Q: What is the target?

A: It is DCY06_09230, a UPF0102 protein from the Bacteroidota/Chlorobiota group, paired here with a helical minibinder of 74 residues.

Q: The target's sequence is: MKSPVNLKPKCVYKNRLGKSGEIIAMNYLKESGLKFLKANYRFQRAEIDLIFEDVSNKTLIFAEVKTRKNKNFGEPEESVTPFKMENIRKAALGFIFENELYSAHDLRIDIVSILFTDGIPDINHIKNAF

The starting binder, our current lead, is: EDEEEEEEERELKEHIKKEIPRYQKIFRKREKKNGNLSDERMRDLIRHMLKLYGMKDEKRIERVIEEVMEELLQ

The predicted pose of the binder on its target:
């Protein structure tokens, strides 16, 4: 036995950073007038961070949250890989199939990018990020 | 510009056709049925996929749905 709990400390650290970003994004989206539906939705090993509804437009918004602490070697990268985008779409399809109420809604995928500079979050909300 | 849009639409249709068998397998288990999705459920799947890839025009969406359905019969 090398160490009884090494995995747990790493999981806690990552969860706190990611959890902080998700809470910030959730509050940001709520304050922008969107209705919160679900967090951390999973379907067939795919996951989406946040699901909101724009009630005025009958639109489901699937938001992926990206959290970074420092700018790396230039401008912030706001893109999502094609593989990650397909996983977001898969989770979105699962949500719609499980929630028939939204079957006629428009669908949108957003990225909420959060860059922490000296502990201060800088939010960049990218709508229709596909 | 028109040529670029047609090529992008063609590529999207081909991608959707490749993904459909995977979703049919998942949904077949949920419905406790053997075989493919009904036509109505298949149209719904295609519609949602097109919207998730950013297609907004409802008339265009309905046209592409029927094109994919026809091509699947081949």
């Amino acid at each position: 036995m090398k160490s009884p709990v090494n995995l747990k400390p790493k999981c806690v650290y990552k969860n706190r950073l990611g959890k902080s970003g998700e809470i910030i994004a959730m509050n940001y989206l709520k304050e922008s007038g969107l209705k919160f539906l679900k967090a951390n939705y999973r379907f067939q090993r795919a996951e989406i961070d946040l699901i909101f509804e724009d009630v005025s437009n009958k639109t489901l918004i699937f938001a992926e949250v990206k959290t970074r602490k420092n700018k790396n070697f230039g401008e912030p990268e706001e893109s999502v890989t094609p593989f990650k985008m397909e996983n977001i779409r898969k989770a979105a399809l699962g949500f719609i199939f499980e929630n028939e109420l939204y079957s006629a809604h428009d669908l949108r995928i957003d990225i909420v990018s959060i860059l922490f500079t000296d502990g201060i979050p800088d939010i960049n909300h990218i709508k229709n990020a596909f | 510009e028109d040529e670029e849009e047609e090529e992008e639409e063609r590529e999207l249709k081909e991608h959707i056709k490749k993904e459909i068998p995977r979703y049919q397998k998942i949904f077949r288990k949920r419905e406790k049925k053997n075989g493919n999705l009904s036509d109505e459920r298949m149209r719904d799947l295609i519609r949602h996929m097109l919207k998730l890839y950013g297609m907004k025009d409802e008339k265009r969406i309905e046209r592409v749905i029927e094109e994919v359905m026809e091509e699947l019969l081949q």

Where do they meet?

A: The site centres on a target helix carrying hydrophobic Leu93, Ile96 and Phe97 between charged Glu86, Arg89 and Glu98. Nearby target strands and loops add Phe43, Gln44, Ser103, Asp106, Leu107 and Ile109. The binder's first two helices cover this surface. All structures and outcomes here come from computation rather than experiment.

Q: In the binder, Leu45 touches target Leu93, Leu52 nestles among target Arg89, Ala92, Leu93, Leu107 and Ile109, and Gly54 has no steady partner. Is binding lower or higher after changing leucine 45 to isoleucine, leucine 52 to methionine and glycine 54 to valine?

A: Lower, by prediction. Met52 loses target Ala92 and Ile109, along with a backbone hydrogen bond to Arg89. Branched leucine may fit this pocket better, though the other mutations could contribute.

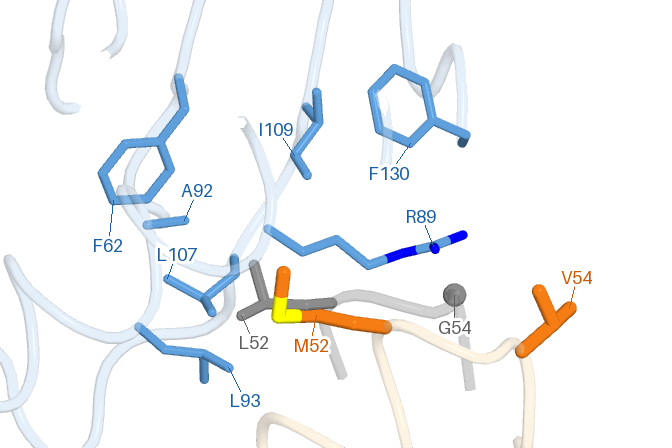
Leucine 52 to methionine and glycine 54 to valine, with old side chains gray, new ones orange, and target residues including Arg89, Leu93 and Leu107 blue. In every panel, a dashed line is a polar contact in that particular model; the text counts only contacts that most of the models share.

Q: Binder Phe27 touches target Phe97, Arg30 forms a salt bridge with target Glu98, and Glu58 lies near the like-charged target Asp106. Does changing phenylalanine 27 to methionine, arginine 30 to proline and glutamate 58 to aspartate undermine the current lead?

A: Yes, it is predicted to. None of the new residues holds a steady target contact, and proline probably also disturbs the first helix.

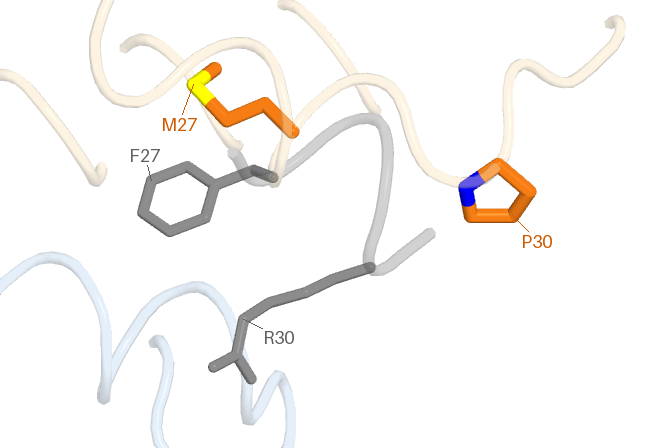
Phenylalanine 27 to methionine and arginine 30 to proline, with the old binder overlaid on the new pose.

Q: Binder Tyr53 rests against target Arg89 and hydrogen-bonds to Glu86. How does tyrosine 53 to phenylalanine affect recognition?

A: Predicted recognition is essentially the same, and tyrosine stays. The hydrogen bond disappears while the ring still meets target Arg89, suggesting that the hydroxyl is dispensable.

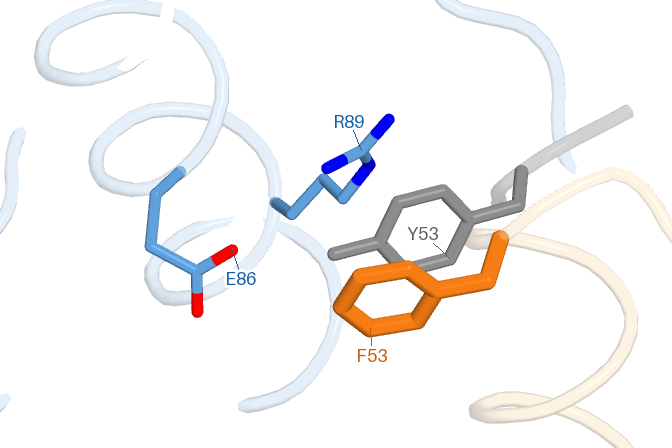
Tyrosine 53 to phenylalanine, beside target Glu86 and Arg89.

Q: Binder Phe27 and Met49 touch target Phe97 and Leu93 respectively, while Gly54 sits free in a loop. Does changing phenylalanine 27 to valine, methionine 49 to leucine and glycine 54 to tryptophan improve or worsen binding?

A: It greatly worsens predicted binding, leaving no reliable placement on the target. Valine may be too short, or the loop may need glycine's flexibility, but the effects cannot be separated.

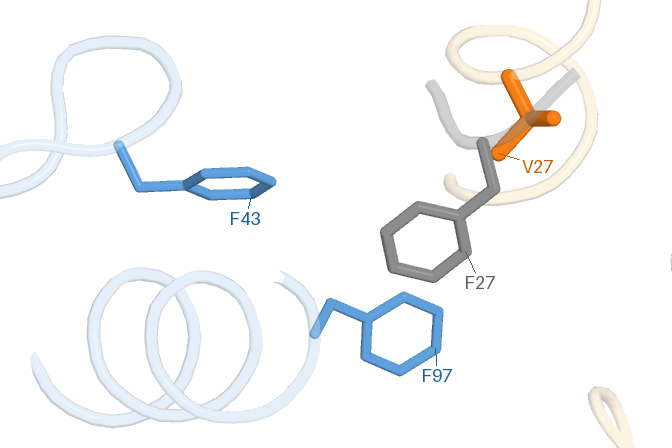
Phenylalanine 27 to valine, overlaid on the earlier pose near target Phe43 and Phe97.

Q: Binder Arg30 pairs with target Glu98, Arg41 grazes target Phe97, and loop residue Lys56 has no steady partner. Is binding lower or higher after arginine 30 to phenylalanine, arginine 41 to leucine and lysine 56 to isoleucine?

A: Far lower in the prediction, with the complex too uncertain to read contacts from. Removing positive charge near the target's acidic Glu98 and Glu100 is a plausible cause.

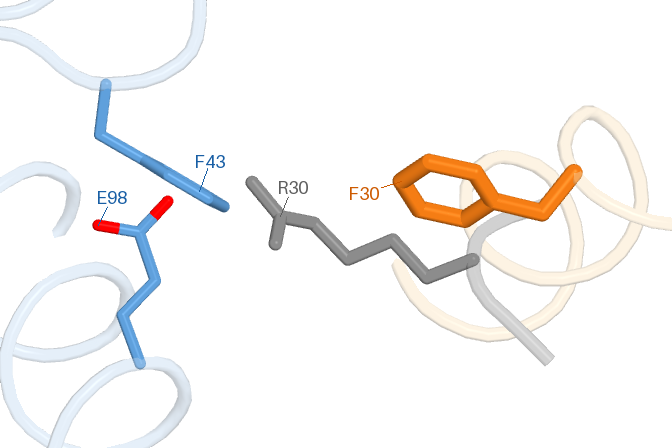
Arginine 30 to phenylalanine, overlaid on the earlier pose near target Phe43 and Glu98.

Q: Binder Leu52 fills the pocket between the target's helix and strand. Does leucine 52 to tryptophan alone undermine what the current lead does well?

A: Yes, the predicted loss is large, and no dependable binding arrangement emerges. The bulky indole ring probably cannot fit as leucine does.

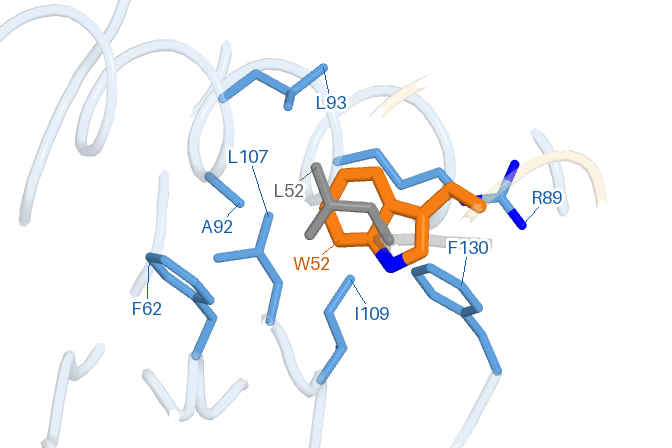
Leucine 52 to tryptophan, among target Arg89, Ala92, Leu93, Leu107 and Ile109.

Q: Binder Ile26 touches target Phe43 and Gln44, Phe27 meets target Phe97, and Leu52 occupies that pocket. What do isoleucine 26 to alanine, phenylalanine 27 to methionine and leucine 52 to tyrosine do to recognition?

A: Modelled recognition suffers badly, and the binder's position becomes uncertain. Tyrosine may crowd the pocket while the other mutations thin the first helix's packing.

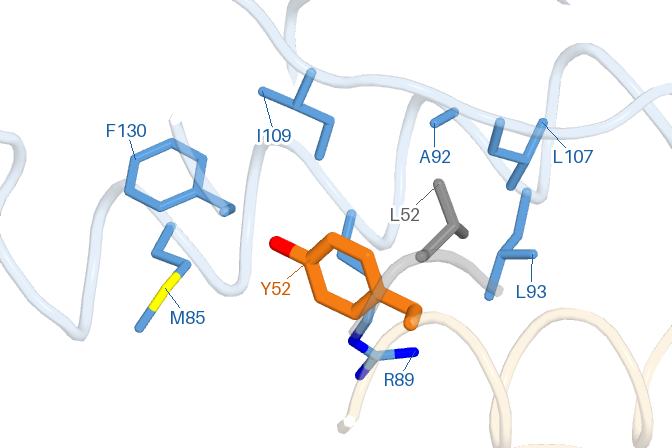
Leucine 52 to tyrosine, among target Arg89, Leu93, Leu107 and Ile109.

Q: Return to binder Arg30, paired with target Glu98, Arg41, brushing target Phe97, and the unengaged Lys56. Do arginine 30 to tyrosine, arginine 41 to tyrosine and lysine 56 to histidine undermine the current lead?

A: Yes, severely, according to the prediction, which offers no trustworthy complex. Polar rings do not rescue these positions, again suggesting that some of their positive charge matters.

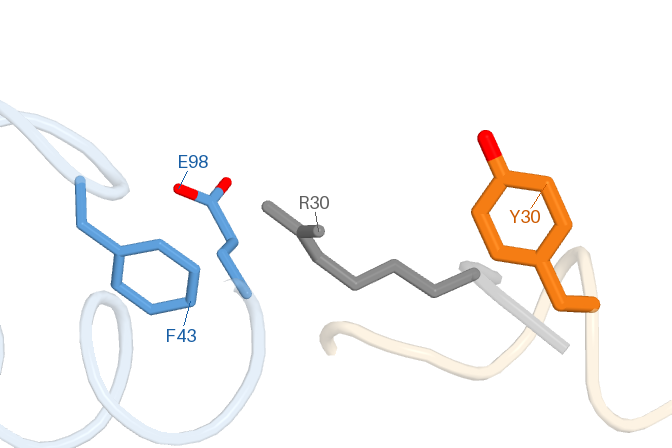
Arginine 30 to tyrosine, overlaid on the earlier pose near target Phe43 and Glu98.

Q: Binder Ile26, in the first helix, lies against target Phe43 and Gln44. Is binding lower or higher after isoleucine 26 to leucine?

A: Higher, by prediction, and this mutant becomes the current lead. Leu26 keeps target Phe43 and trades Gln44 for Phe97, although binder Tyr23 and Leu45 lose target Leu93. Leucine branches farther from the backbone, which may suit both the helix and the reach toward those rings.

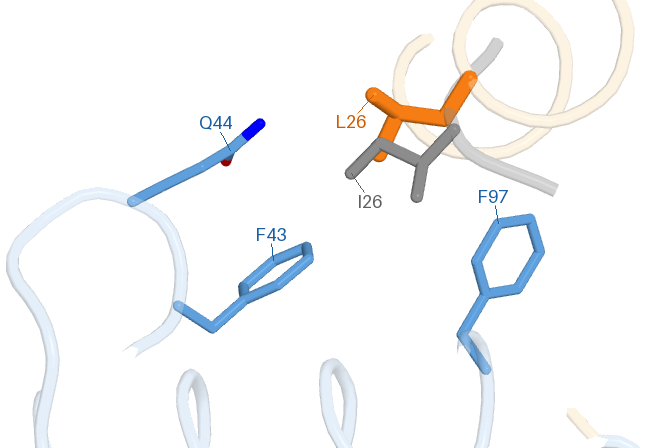
Isoleucine 26 to leucine near target Phe43, Gln44 and Phe97, with the old binder overlaid on the new pose.

Q: Binder Tyr23 now touches target Phe97, and Arg30 bonds to that residue's backbone. Binder His48 contacts target Ile96, Ser103, Leu107 and the His105 backbone. How do tyrosine 23 to phenylalanine, arginine 30 to tyrosine and histidine 48 to tryptophan affect recognition?

A: Recognition is predicted to suffer greatly. Yet Phe23 meets target Lys90 and Leu93, Tyr30 meets target Phe97 and Glu98, and Trp48 spreads onto target Leu93 and Phe97. Binder Leu26 loses target Phe97, but the contacts do not explain so large a drop.

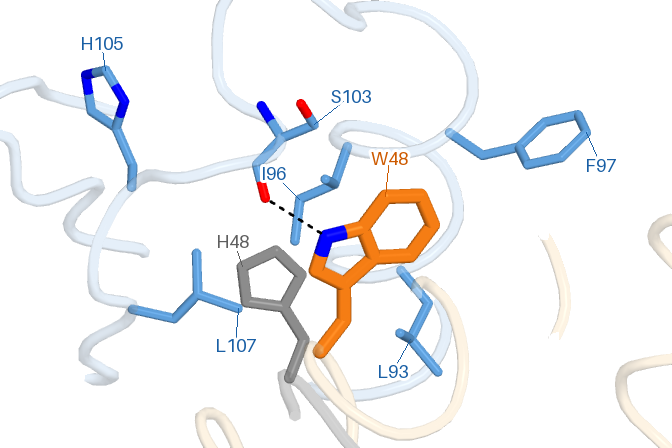
Histidine 48 to tryptophan, beside target Leu93, Ile96, Phe97, Ser103 and Leu107.

Q: Binder Leu26 touches target Phe43 and Phe97, His48 covers target Ile96, Ser103 and Leu107, and Lys51 forms a salt bridge with target Asp106. Do leucine 26 to phenylalanine, histidine 48 to serine and lysine 51 to isoleucine improve or worsen binding?

A: They worsen computed binding. Phe26 adds target Glu98, but Ser48 only skims the surface, and Ile51 exchanges the salt bridge for contact with target Leu107. Small serine may leave a gap where histidine's ring sits.

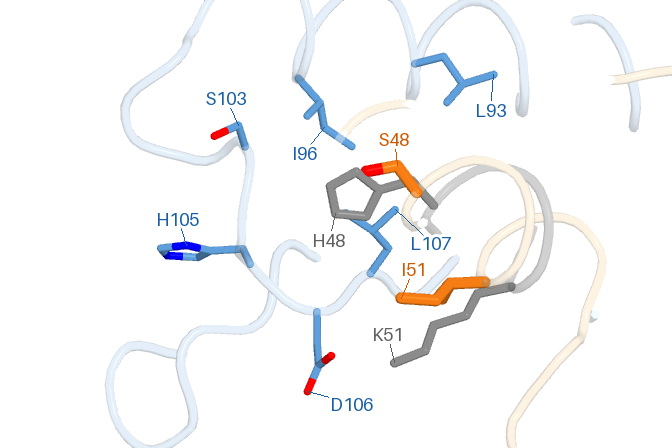
Histidine 48 to serine and lysine 51 to isoleucine, near target Ile96, Ser103, Asp106 and Leu107.

Q: Binder Lys59, in the third helix, has no lasting target contact. Is binding lower or higher after lysine 59 to glutamate?

A: Predicted binding is lower. Glu59 is also unengaged, while binder Leu26 slips from target Phe97 to Gln44. No direct contact explains this; charge reversal may unsettle an already acidic helix.

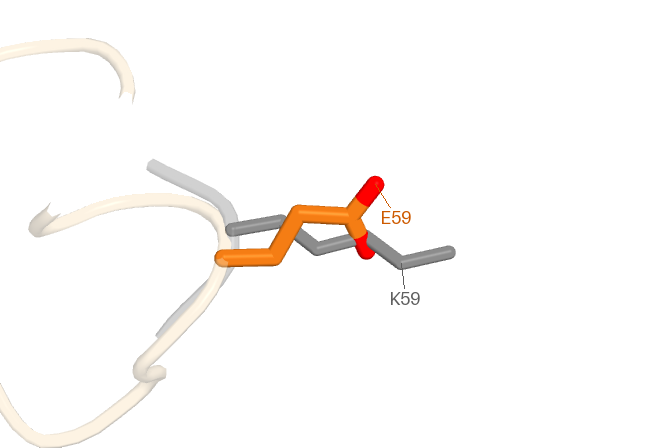
Lysine 59 to glutamate, with no target residue close enough to draw.

Q: In the current lead, Leu52 contacts target Arg89, Leu93, Leu107 and Ile109. Does leucine 52 to tryptophan undermine binding in this background?

A: Yes, by a wide predicted margin. Trp52 sits at the pocket and gains target Ala92, but loses Leu93 and the backbone hydrogen bond to Arg89. Both tryptophan mutants point to a pocket selective for shape.

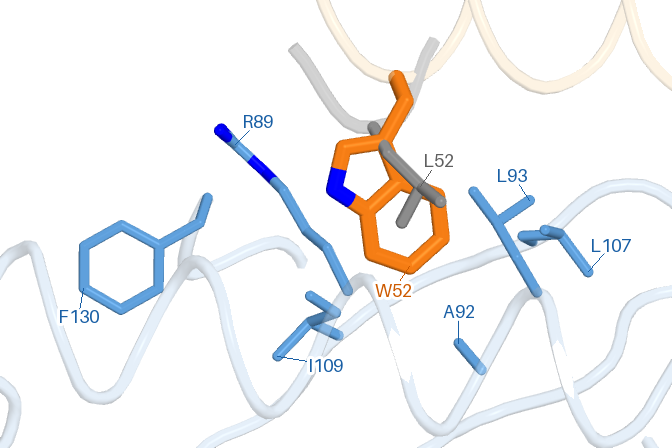
Leucine 52 to tryptophan, beside target Arg89, Ala92, Leu93, Leu107 and Ile109.

Q: Binder Lys51 pairs with target Asp106, while Ile20 and Lys32 lack steady target partners. What happens to recognition with isoleucine 20 to methionine, lysine 32 to glycine and lysine 51 to arginine?

A: Computed recognition suffers. The binder shifts, and Arg51 meets target Leu107 and the His105 backbone instead of Asp106. Binder Tyr23 and Leu26 both leave target Phe97, which may account for the cost.

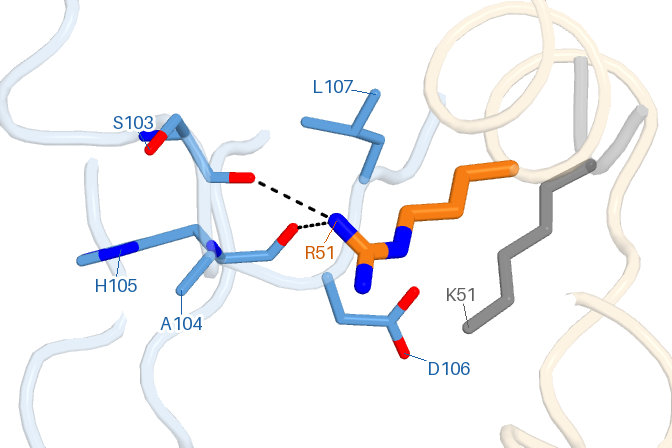
Lysine 51 to arginine, near target His105, Asp106 and Leu107.

Q: Binder Asp44, in the second helix, rests against target Ser103. Can you tell me whether aspartate 44 to leucine improves or worsens binding?

A: Neither; it looks neutral in the prediction and is not kept. Leu44 still touches target Ser103, so the negative charge seems unnecessary.

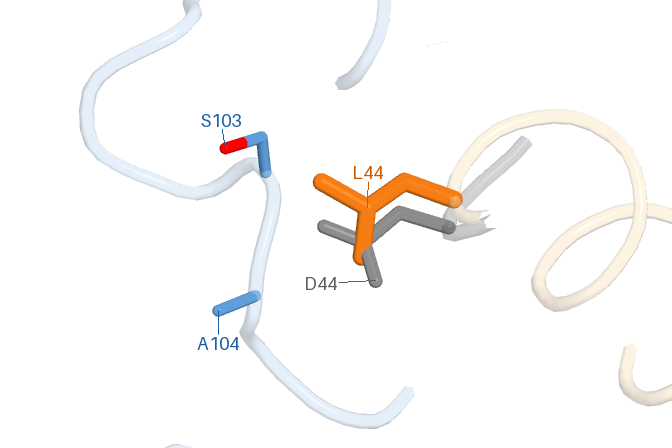
Aspartate 44 to leucine, beside target Ser103 and Ala104.

Q: Binder Phe27 now only brushes target Phe97, and binder Asn34 and Asp39 make no steady target contact. Is binding lower or higher after phenylalanine 27 to tyrosine, asparagine 34 to alanine and aspartate 39 to proline?

A: Higher, as modelled, so all three join Leu26 in the current lead. Tyr27 settles against target Phe97, though Leu26 loses target Phe43. Closer ring packing may help, and proline may steady the start of the second helix, but no single mutation can be credited.

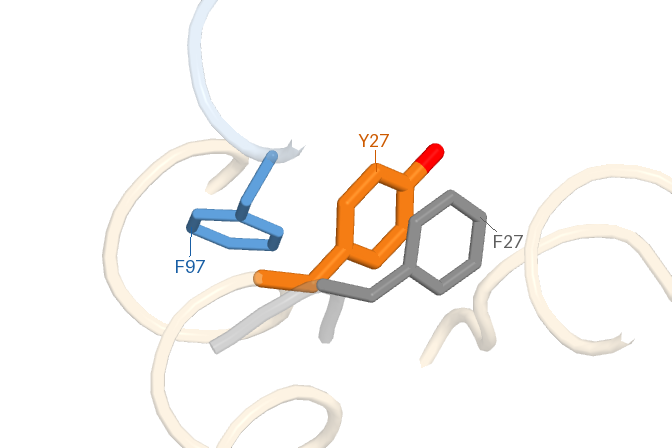
Phenylalanine 27 to tyrosine, beside target Phe97.

Q: Binder His15 grazes target Glu86, Leu52 fills the pocket, and Tyr53 meets target Glu86 and Arg89. Do histidine 15 to lysine, leucine 52 to aspartate and tyrosine 53 to aspartate undermine the current lead?

A: Yes, predicted binding falls sharply, with no credible docking. Even with positive target Arg89 nearby, burying a carboxylate in a hydrophobic pocket is probably costly, as may be losing the neighbouring ring.

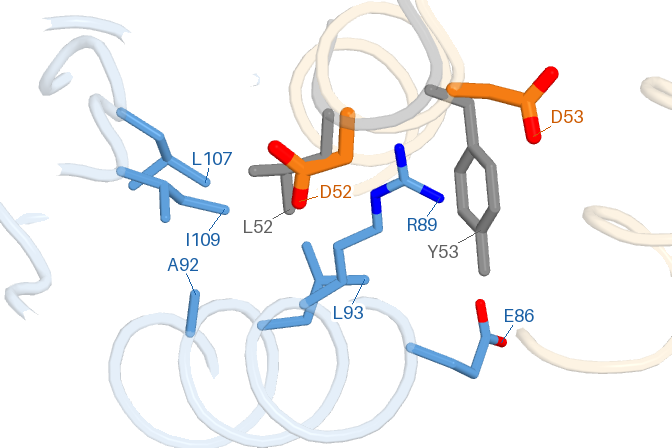
Leucine 52 to aspartate and tyrosine 53 to aspartate, near target Glu86, Arg89, Leu93 and Leu107.

Q: Binder His15 lightly touches target Glu86, Lys25 is unengaged, and Asp44 hydrogen-bonds to target Ser103. Do histidine 15 to tyrosine, lysine 25 to arginine and aspartate 44 to tyrosine undermine what is already there?

A: No, they are predicted to build on it, and this mutant becomes the current lead. Tyr15 hydrogen-bonds to target Lys90, and Tyr44 lies across target Ser103 and Ala104. Binder Arg25 stays free, while Arg22 gains a hydrogen bond to target Gln44. The tyrosines plausibly extend the interface at its edges, though their shares are unknown.

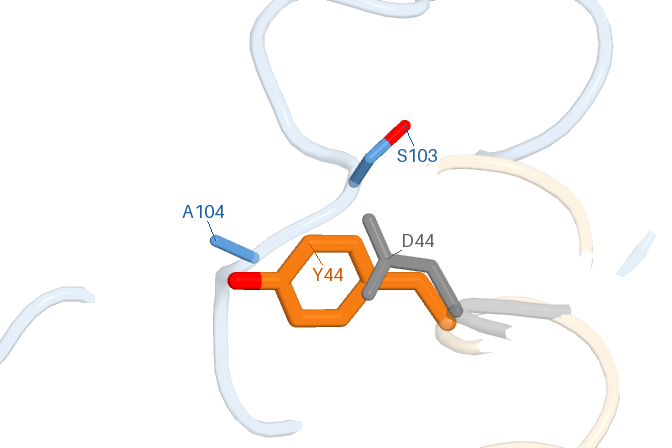
Aspartate 44 to tyrosine, beside target Ser103 and Ala104.

Q: Binder Glu8, early in the first helix, has no steady target partner. How does glutamate 8 to leucine affect recognition?

A: Expected recognition is essentially the same, so glutamate stays. Leu8 does not engage the target either, which is probably why little changes.

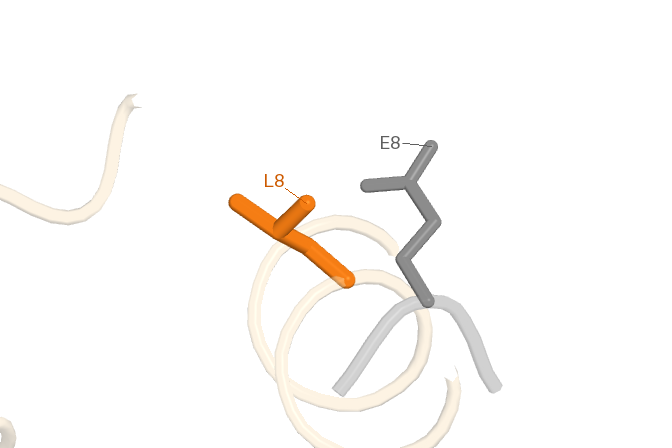
Glutamate 8 to leucine, with no target residue close enough to draw.

Q: Which design is best overall?

A: The current lead, carrying Tyr15, Arg25, Leu26, Tyr27, Ala34, Pro39 and Tyr44. It is predicted to bind far better than the start, with a confidently modelled interface.

Its sequence is: EDEEEEEEERELKEYIKKEIPRYQRLYRKREKKAGNLSPERMRYLIRHMLKLYGMKDEKRIERVIEEVMEELLQ

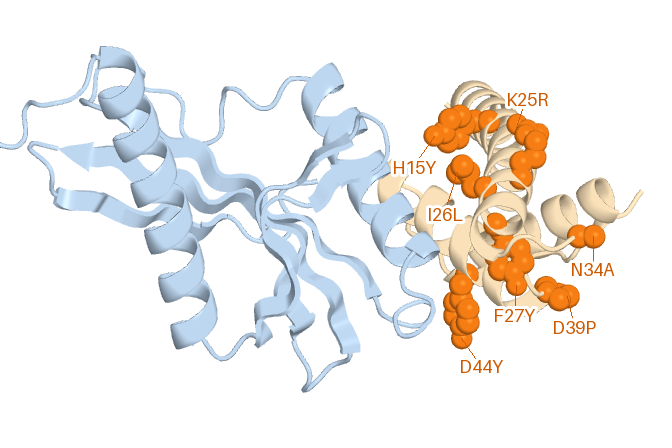
The whole final complex, with the target pale blue, the binder pale orange and side chains that differ from the start as orange spheres.

Q: What does this target want from a binder?

A: The predictions favor leucine at binder position 52, against target Arg89, Leu93, Leu107 and Ile109. Around it, His48 covers target Ile96 and Leu107, Met49 meets target Leu93, and either tyrosine or phenylalanine at 53 lies against target Arg89. They also favor surrounding target Phe97 with binder Leu26 and tyrosines at 23 and 27, and keeping binder Arg30 and Arg41 opposite target Glu98 and Glu100. Tyrosines at binder positions 15 and 44 appear to suit the edges. Of these preferences, only those at 26, 52 and 53 rest on single mutations.

The predictions argue most clearly against tryptophan at 52. Combined mutants also caution against methionine, tyrosine or aspartate there, serine or tryptophan at 48, removing the ring at 27, and replacing Gly54 or those arginines. Even away from the interface, they favor keeping binder Lys59 over reversing its charge.